This is an antibody Fv, with a heavy chain (HC) and a light chain (LC), set against the meromycolate extension acyl carrier protein from Polaromonas. Each chain is numbered sequentially from its first residue.

Target sequence: MNSDLINLFAETFDIAPDKLVPEATLESLGLDSLATIEFLFQIEDKFGIQIPDRASPPRTLGEMVALIAPLMPLVPDSDKAAAD

Starting antibody, the first parent sequence: VH: QVQLVQSGAEVKKPGASVKVSCKASGYTFGLYSISWVRQAPGQGIEWMGWIDPNKGETNYAQKVQGRVTMTTDRSTSTAYMDLRSLRSDDTAVYYCARTVILNVRGGKRTTSMSVWGQGTTVTVSS VL: DVVMTQSPLSLPVTLGQPASISCRSSQSLVDSNGNNYLNWFQQRPGQSPRRLIYKASNRASGVPDRFSGSGSGTDFTLKISRVEAEDVGFYYCMQSVEGQATFGGGTKVEIK

Computed backbone of the complex, before any changes:
């Protein structure tokens, strides 16, 4: 899930793979605070999830992925666990 | 390795239908949309539409609106394009492409087409 | 509808020489942040298209640096600095505004 979200983010915003480290600030990747908030709204709309209301947006790629990943409807189900 | 593998060539008569499949592998299918385009012999590329597997949202080109249905099956990571009431000018190579759909400021929606299937030849002849 | 116009339709080129392809849109493709939603695709003979350039000037992963894109608004250019034999094929620009994709008519690049 986390690597899948990182790859989706990279393709969405055209970010070189070598810049995709958890400590990278979203600003260093080209997103200011407003762009980050709008991205989160689009993730909510696209995947039908509700990201908790926060006073400030995540500042790093790692923080953003940690915020989104637990809410994704693509979390592995019992079929994926059974394949293990 | 991200891959889109399409179903084999089809020969159809006018008035029939065709359903082309596009099986995805190497990525989480539900994270992306699938676009469909076609290319008539010796012609350029014509966009047909896209489908978002999360909500089943579709957007069809006006030329094929009413004749096309795009669907997905998330359990098999497969997208489908069903084109009905075939005519001879539907003869083309049909491609699927993995797509990111994004709303941008000003209410516009954008698409990209980063990974493509190998193509499916559909021939419509009487 | 957005109309995409490419020129030339046919571009014979000598190996090792530069090539330049033009694409014009009937509508501006730039958003309020300055991003230009114009893509370039390559289609080699007998193959499916592959993306070369996105957002007018950014090379896709694995695309050689001899390919470059430029332009803004309605006028865009794809350049190949030194054409190689593997660059033979068709090149298409594509706009993707309003969720509707529109391709240019294509440019055939061939070795003369």
């Amino acid at each position: 899930m986390n690597s899948d979200l990182i790859n989706l983010f990279a393709e969405t915003f055209d970010i070189a793979p070598d810049k995709l480290v958890p400590e990278a600030t979203l600003e260093s990747l080209g997103l200011d605070s407003l762009a980050t908030i709008e991205f989160l709204f689009q993730i909510e709309d696209k995947f039908g999830i509700q990201i908790p209301d926060r006073a400030s947006p995540p500042r790093t790629l790692g923080e953003m992925v940690a915020l989104i990943a637990p809410l994704m409807p693509l979390v592995p189900d019992s079929d994926k666990a059974a394949a293990d | 390795q991200v891959q889109l593998v399409q179903s084999g060539a089809e020969v159809k008569k006018p008035g029939a239908s065709v359903k082309v499949s596009c099986k995805a592998s190497g990525y989480t299918f539900g994270l992306y949309s699938i676009s469909w385009v076609r290319q008539a012999p010796g012609q350029g590329i014509e966009w047909m539409g896209w489908i978002d597997p999360n909500k089943g949202e579709t957007n069809y080109a006006q030329k094929v609106q009413g004749r096309v249905t795009m669907t997905t099956d998330r359990s098999t990571s497969t997208a489908y394009m069903d084109l009905r009431s075939l005519r001879s000018d539907d003869t083309a190579v049909y491609y699927c492409a993995r797509t990111v759909i994004l709303n941008v400021r000003g209410g516009k929606r954008t698409t990209s087409m980063s990974v493509w299937g190998q193509g499916t030849t559909v021939t419509v002849s009487s | 509808d957005v109309v995409m116009t490419q020129s030339p339709l046919s571009l014979p080129v000598t190996l090792g020489q530069p090539a330049s392809i033009s694409c014009r849109s009937s509508q501006s493709l730039v958003d309020s942040n300055g991003n230009n939603y114009l893509n370039w695709f390559q289609q080699r003979p007998g193959q499916s298209p592959r993306r070369l350039i996105y957002k007018a000037s950014n090379r896709a992963s694995g695309v050689p640096d001899r390919f470059s894109g430029s332009g803004s608004g309605t006028d865009f250019t794809l350049k190949i600095s030194r054409v190689e034999a593997e660059d033979v094929g068709f090149y298409y620009c594509m706009q993707s505004v309003e969720g509707q994709a529109t391709f240019g008519g294509g440019t055939k690049v061939e070795i003369k």

Nothing here is measured: a structure prediction model supplies the structures, and every effect on binding is read from how it rates the modelled interface.

## Design 1: HC V104I, LC K55S

Problem. If HC V104I and LC K55S were the only differences from the parent sequence, would predicted binding remain the same?

Solution. Yes, it would remain about the same, and the parent sequence stays. In CDR-H3, V104 only grazes the target's Q42, and I104 finds no lasting contact. In CDR-L2, K55 rests on the target's D14, while the shorter S55 does not reach it. Both positions probably sit at the margin of the interface, where little depends on them.

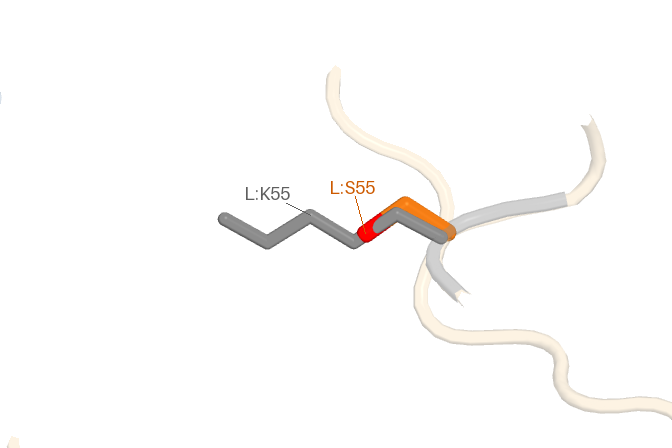
Close-up of LC K55S, with the old side chain gray, the new one orange and the target blue; no target residue is close enough to be drawn. Each close-up shows one of several predicted models, with close polar atoms joined by dashes; only those that persist from model to model count as bonds in the text.

## Design 2: HC V100I, HC S114G

Problem. Do HC V100I and HC S114G, both in CDR-H3, make this binder stickier to the target?

Solution. No, about equally sticky by prediction; the parent sequence is kept. V100 packs against the target's L8, E11 and T12, and I100 keeps the first two. S114 hydrogen-bonds to E11, which G114, lacking a side chain, cannot do. HC Y32 picks up a hydrogen bond to E11 instead, which may offset the loss.

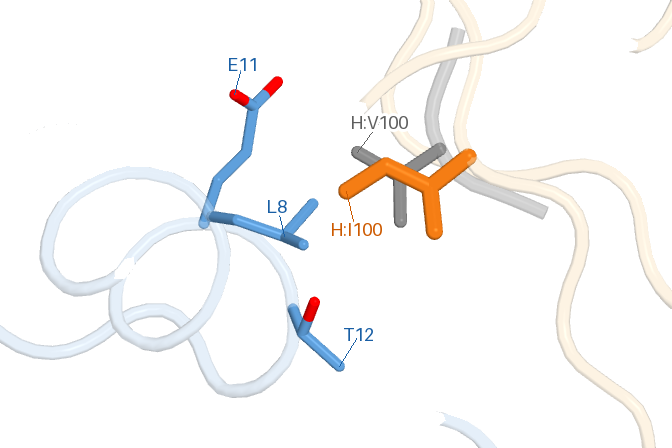
Close-up of HC V100I near target residues L8, E11 and T12.

## Design 3: HC D52Q, HC N54Y, LC Y54W

Problem. True or false: compared with the parent sequence, HC D52Q, HC N54Y and LC Y54W together change predicted binding very little.

Solution. False; predicted binding deteriorates, so the edits are dropped. In CDR-H2, D52 forms a salt bridge with the target's K46, and the uncharged Q52 only brushes it. Y54 gains ground, packing on F47 and P73 and hydrogen-bonding to the backbone of F47. In the light-chain framework, W54 still packs on D14 and adds a hydrogen bond. The binder also shifts its pose. Losing the charge pair with K46 may outweigh the gains, though the three edits are not separated.

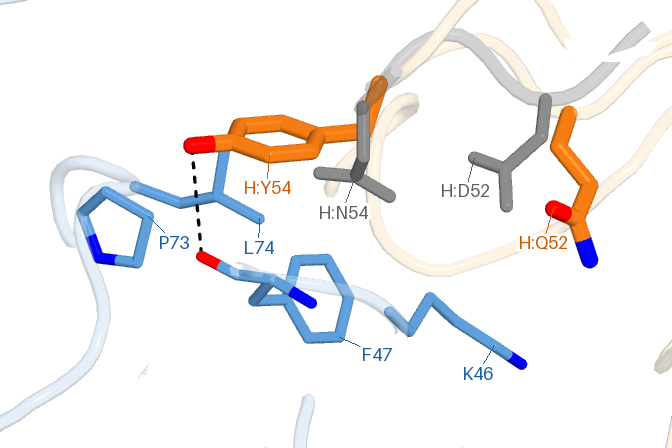
Close-up of HC N54Y and HC D52Q near target residues K46, F47, P73 and L74.

## Design 4: HC T28N, HC V100Y

Problem. What happens to predicted binding in the variant with HC T28N and HC V100Y?

Solution. It likely goes down, by a large margin, and the parent sequence stands. T28, in CDR-H1, hydrogen-bonds to the target's D4, and V100 packs on L8, E11 and T12. With both edits the model cannot place the binder reliably, so no new contacts can be read. The bulky Y100 may be too large for the space V100 fills, but N28 could equally be involved.

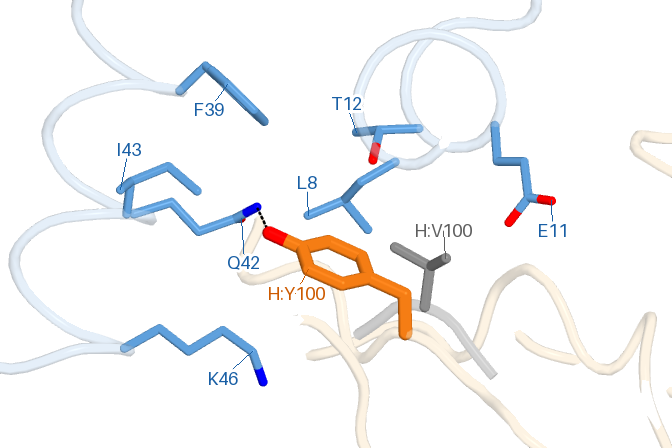
Close-up of HC V100Y near target residues including L8, E11, T12 and Q42.

## Design 5: HC T28I, HC V100K

Problem. Up, down or flat: predicted binding after HC T28I and HC V100K?

Solution. Down, and steeply; neither edit is carried forward. The parent's T28 bond to D4 and V100 packing on L8, E11 and T12 have no dependable replacement, because the modelled pose is not trustworthy. I28 cannot hydrogen-bond through its side chain, and K100 brings a charge to a spot that touches the nonpolar L8. Either could contribute.

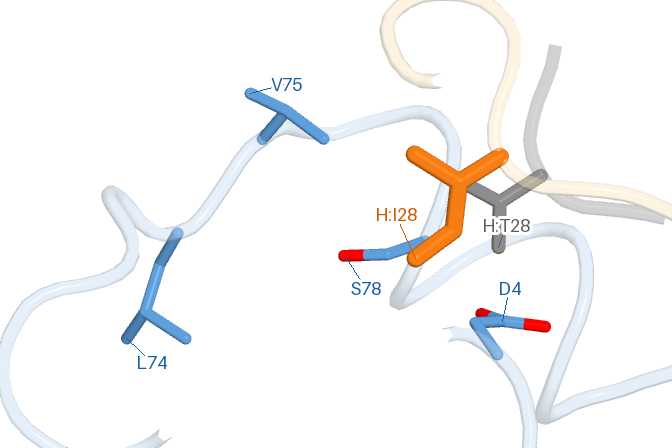
Close-up of HC T28I near target residues D4, L74, V75 and S78.

## Design 6: HC K55Y, LC K55Y

Problem. If HC K55Y and LC K55Y were the only differences from the parent sequence, would predicted binding remain the same?

Solution. No, it would decrease, and the parent sequence remains. In CDR-H2, HC K55 makes a salt bridge with the target's D45 and hydrogen-bonds to its backbone. HC Y55 turns to F47, packing on it and bonding to its backbone. In CDR-L2, LC K55 leaves D14, and its tyrosine replacement makes only faint contact with T12. A likely reason is charge: neutral tyrosine cannot pair with an acid as lysine does.

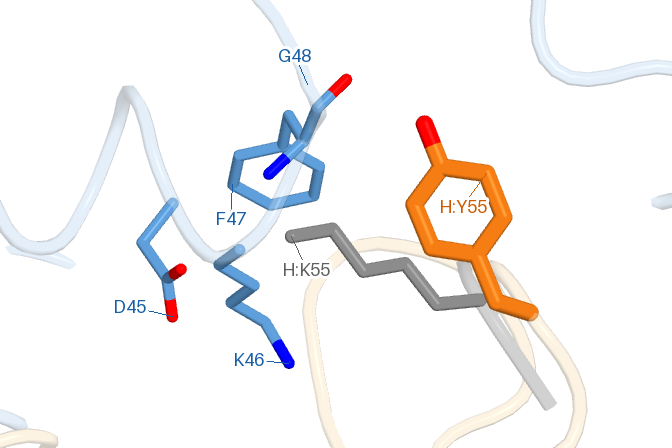
Close-up of HC K55Y near target residues D45, K46, F47 and G48.

## Design 7: HC K55R, HC R98D, HC N103T

Problem. Do HC K55R, HC R98D and HC N103T make this binder stickier to the target?

Solution. No, far less sticky by prediction, and the parent sequence holds. K55 pairs with D45; in CDR-H3, R98 forms a salt bridge with E11, and N103 packs on Q42 with a backbone hydrogen bond to it. The model gives no reliable pose for the variant. R98D is a plausible culprit, since it sets a negative charge facing the negative E11, but the trial does not isolate it.

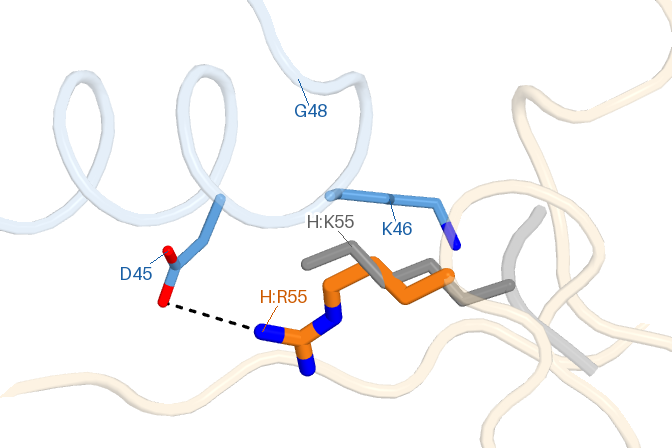
Close-up of HC K55R near target residues D45, K46 and G48.

## Design 8: HC V100T, HC I101V

Problem. True or false: compared with the parent sequence, HC V100T and HC I101V change predicted binding very little.

Solution. True, and the parent sequence is retained. T100 touches L8, E11 and T12 more lightly than V100 does, while position 101 has a slight contact with K46 before and after. Elsewhere, HC N54 gains a hydrogen bond to the backbone of K46, HC K55 packs on K46, and LC Y54 bonds to the backbone of D14. These gains may make up for the thinner packing at T100.

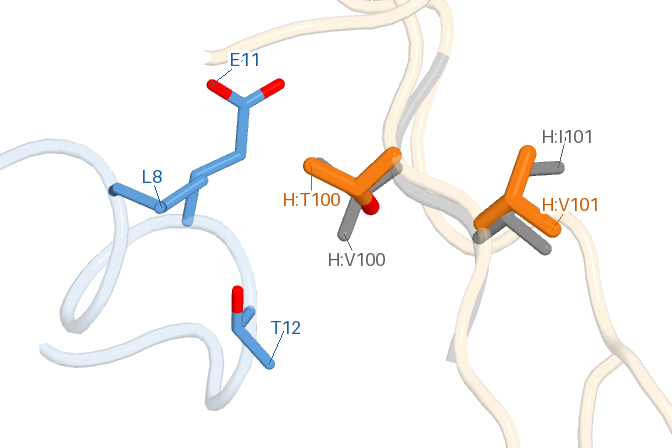
Close-up of HC V100T and HC I101V near target residues L8, E11 and T12.

## Design 9: HC T28F, HC S114N

Problem. What happens to predicted binding in the variant with HC T28F and HC S114N?

Solution. It likely stays put, and so does the parent sequence. F28 gives up the hydrogen bond to D4 but packs on D4, V75, D79 and K80. N114 only skims E11, where S114 hydrogen-bonds. The broad contact of the large aromatic ring probably compensates for the lost polar bonds.

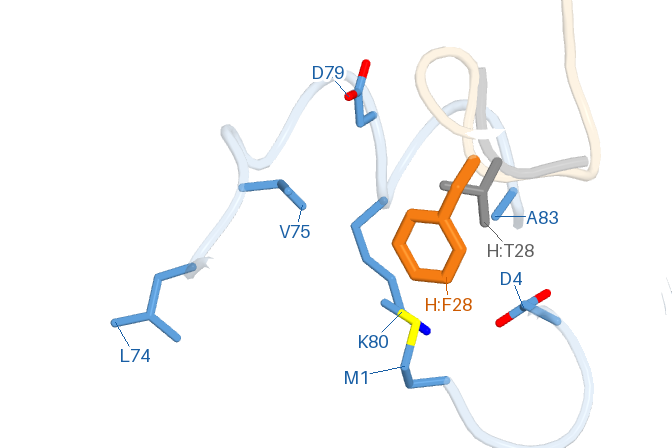
Close-up of HC T28F near target residues including D4, V75, D79 and K80.

## Design 10: HC Y32K, LC Y54R, LC K55P

Problem. Up, down or flat: predicted binding after HC Y32K, LC Y54R and LC K55P?

Solution. Down, by a wide margin; the parent sequence stays in place. In CDR-H1, Y32 packs on the target's L8, and in the light chain Y54 and K55 both rest on D14. The variant has no pose solid enough to show what replaces these. Swapping an aromatic ring for a charge beside the nonpolar L8 is a likely problem, though the light-chain edits may share in it.

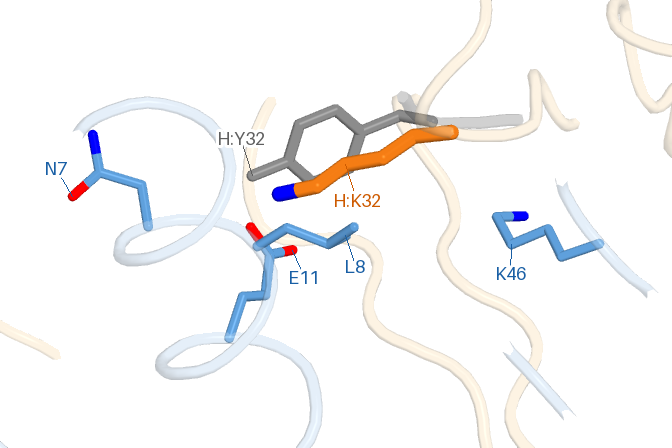
Close-up of HC Y32K, laid onto the earlier design's pose, near target residues N7, L8, E11 and K46.

## Design 11: HC Y32I, LC Y54R

Problem. If HC Y32I and LC Y54R were the only differences from the parent sequence, would predicted binding remain the same?

Solution. No, it would decrease greatly, and the edits are set aside. Y32 packs on L8 and LC Y54 on D14; again the variant's placement is too uncertain to read. I32 is nonpolar but lacks an aromatic ring, which may be what this position needs. LC Y54R is present too, so the blame cannot be assigned.

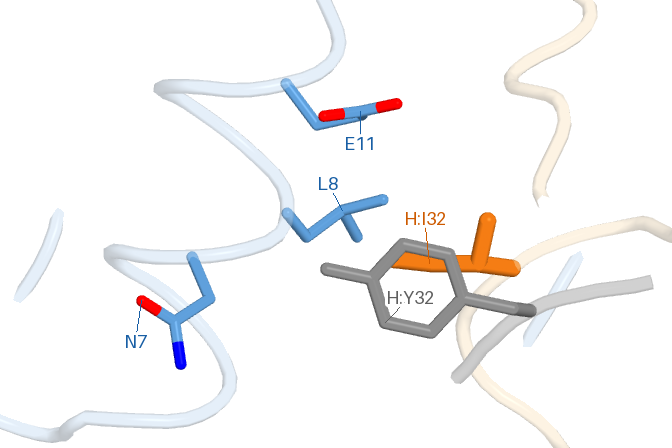
Close-up of HC Y32I near target residues N7, L8 and E11.

## Design 12: HC Y32F, HC R98L, LC Y54K

Problem. Do HC Y32F, HC R98L and LC Y54K make this binder stickier to the target?

Solution. No, less sticky by prediction, and the parent sequence continues. F32 keeps a ring and packs on N7, L8 and E11, and LC K54 still packs on D14. L98 also touches E11, but without the salt bridge of R98. The pose shifts, and CDR-H2 loses D52's salt bridge with K46, N54's packing on F47 and K55's bond to the backbone of D45. Lost charge pairing probably matters more than the new backbone hydrogen bonds from T28 to D4 and from L31 to K46.

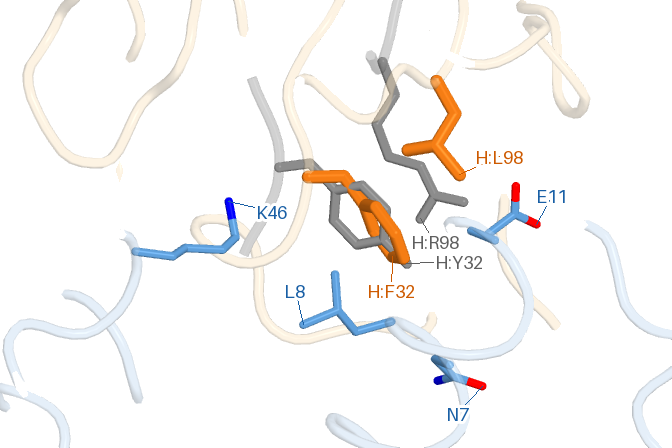
Close-up of HC Y32F and HC R98L near target residues N7, L8, E11 and K46.

## Design 13: HC D52L, LC K55D

Problem. True or false: compared with the parent sequence, HC D52L and LC K55D change predicted binding very little.

Solution. False; predicted binding deteriorates severely, and the parent sequence is unchanged. D52 holds K46 by a salt bridge, and LC K55 packs on D14. No believable pose emerges with the edits. L52 cannot pair with K46, and LC D55 brings a negative charge near the negative D14, so either or both may be at fault.

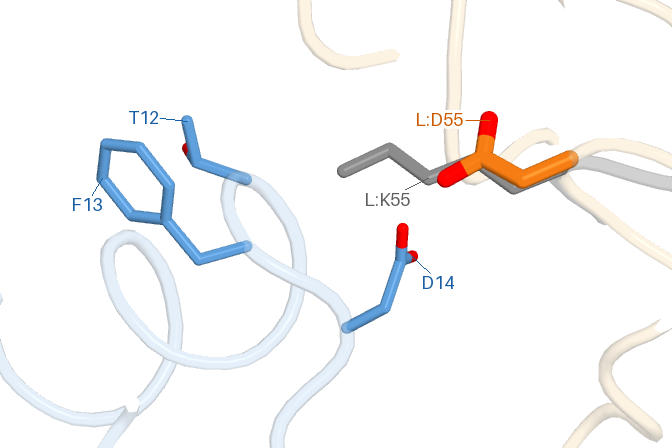
Close-up of LC K55D, laid onto the earlier design's pose, near target residues T12, F13 and D14.

## Design 14: HC L31Y, HC S114T

Problem. What happens to predicted binding in the variant with HC L31Y and HC S114T?

Solution. It likely goes up, and this variant becomes the new parent sequence. In CDR-H1, L31 packs on D4, L8 and F47; Y31 keeps all three, adds M72 and V75, and makes a backbone hydrogen bond to K46. T114 preserves the hydrogen bond to E11. HC N54 also bonds to the backbone of K46, and HC K55 packs on K46. The larger aromatic side chain at 31 probably helps by covering more nonpolar surface, although S114T came with it.

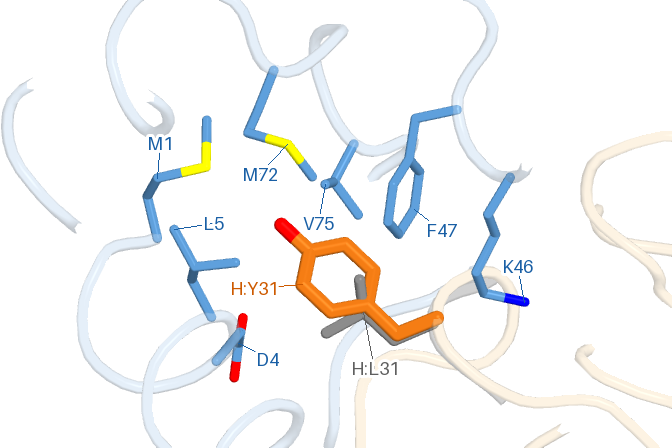
Close-up of HC L31Y near target residues including D4, K46, F47, M72 and V75.

## Design 15: HC Y27Q, HC D52Y, HC K55R

Problem. Up, down or flat: predicted binding after HC Y27Q, HC D52Y and HC K55R?

Solution. Down, and far down; the parent from Design 14 is kept. Y27, in CDR-H1, lightly touches D79, K80 and A81. D52 pairs with K46, while K55 pairs with D45 and packs on K46. The edited binder cannot be placed with confidence. D52Y removes the negative charge that answers K46, a likely cost, but the trial does not separate it from the others.

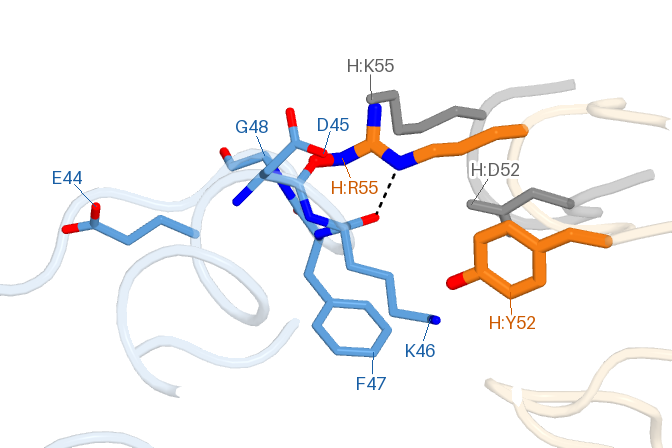
Close-up of HC K55R and HC D52Y near target residues E44, D45, K46, F47 and G48.

## Design 16: HC Y31I, LC Q100E

Problem. If HC Y31I and LC Q100E were the only differences from the parent sequence, would predicted binding remain the same?

Solution. No, it would decrease, so Y31 stays. I31 packs on D4, L5, L8 and L74 but loses F47, M72 and the backbone bond to K46. In CDR-L3, position 100 has no lasting contact before or after. The pose shifts; HC F29 and G30 let go of D79, and HC Y32 leaves L8. Isoleucine's smaller, non-aromatic side chain is the likelier reason, though LC Q100E is not excluded.

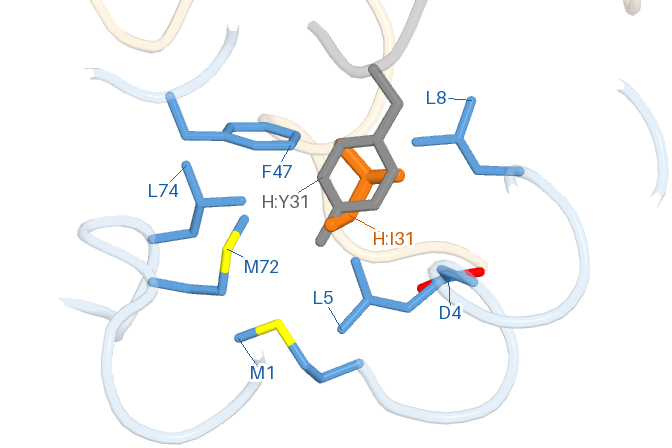
Close-up of HC Y31I near target residues including D4, L5, L8, F47, M72 and L74.

## Design 17: HC V100I, HC S112H

Problem. Do HC V100I and HC S112H, both in CDR-H3, make this binder stickier to the target?

Solution. No, less sticky by prediction, and the parent sequence is unchanged. I100 keeps E11 and T12 and adds L8. S112 packs on E11 and hydrogen-bonds to it; H112 bonds to the backbone of E11 instead. T114 now packs on E11, while F29 loses D79. These modest exchanges do not clearly explain the drop.

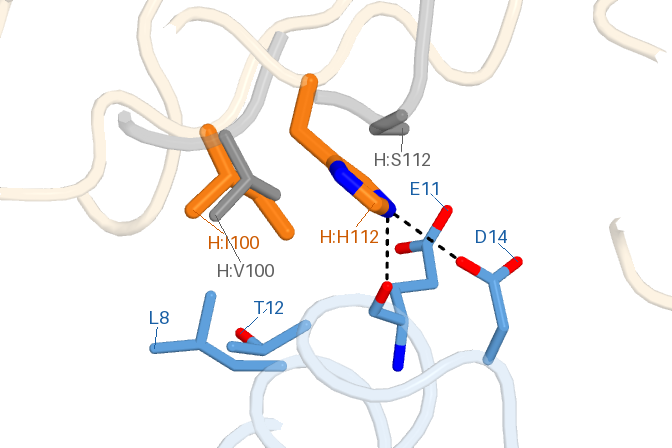
Close-up of HC V100I and HC S112H near target residues L8, E11, T12 and D14.

## Design 18: HC S33N, HC L102I, HC S112K

Problem. True or false: compared with the parent sequence, HC S33N, HC L102I and HC S112K change predicted binding very little.

Solution. False; predicted binding improves, and all three edits are carried forward. In CDR-H1, S33 only grazes K46, whereas N33 hydrogen-bonds to it. In CDR-H3, position 102 moves from Q42 to T12. K112 replaces the contacts of S112 with E11 by a salt bridge to D14 and hydrogen bonds to the backbone of E11 and T12. There are costs: HC K55 loses its salt bridge with D45 and its packing on K46, and Y32 no longer packs on E11. The new positive charge near D14 is a plausible source of the gain, but the edits are not tested apart.

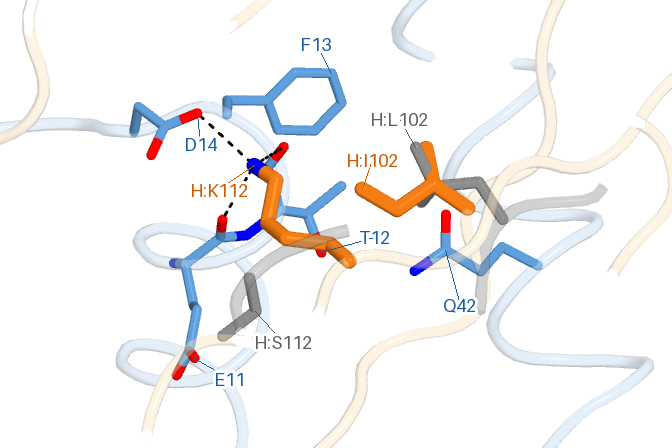
Close-up of HC S112K and HC L102I near target residues E11, T12, F13, D14 and Q42.

## The overall best

Design 18 is the best of the series, predicted to bind far better than the starting antibody, with a confidently modelled interface. It carries HC L31Y, S33N, L102I, S112K and S114T.

Final sequence: VH: QVQLVQSGAEVKKPGASVKVSCKASGYTFGYYNISWVRQAPGQGIEWMGWIDPNKGETNYAQKVQGRVTMTTDRSTSTAYMDLRSLRSDDTAVYYCARTVIINVRGGKRTTKMTVWGQGTTVTVSS VL: DVVMTQSPLSLPVTLGQPASISCRSSQSLVDSNGNNYLNWFQQRPGQSPRRLIYKASNRASGVPDRFSGSGSGTDFTLKISRVEAEDVGFYYCMQSVEGQATFGGGTKVEIK

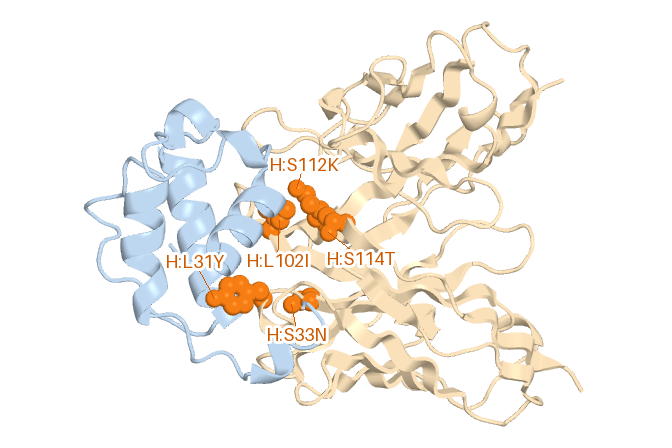
The whole final complex, with the target pale blue, the binder pale orange and the side chains that differ from the start shown as orange spheres.

## What this target wants from a binder

The predictions favor a heavy chain that matches the target's charges and covers its nonpolar patches. In CDR-H3, they favor positive side chains facing acids: R98 toward E11, R105 toward E38 and K112 toward D14. Both replacements of R98 came in weaker designs, though always with other edits.

In CDR-H2, a negative D52 suits K46; its swaps to Q, L and Y all accompany losses. K55 sits by D45, and neither Y nor R served in its place, so positive charge alone may not be enough there.

In CDR-H1, an aromatic residue at 31 is the best-supported choice: Y31 came with a gain, and I31 with a loss. Keeping Y32 also looks prudent. Position 28 tolerates T or F, while N and I appeared only in much weaker designs.

At position 100, small uncharged V, I or T looks safest, though I also appears in one weaker design; Y and K accompany steep drops. Position 114 is forgiving, with G, N and T all tolerated.

On the light chain, Y54 is best left alone, since W, K and R all came with losses. LC K55 can become S without predicted harm, but D, P and Y are poor bets. Most of these edits were tested in company, so each lesson is a lean, not a proof.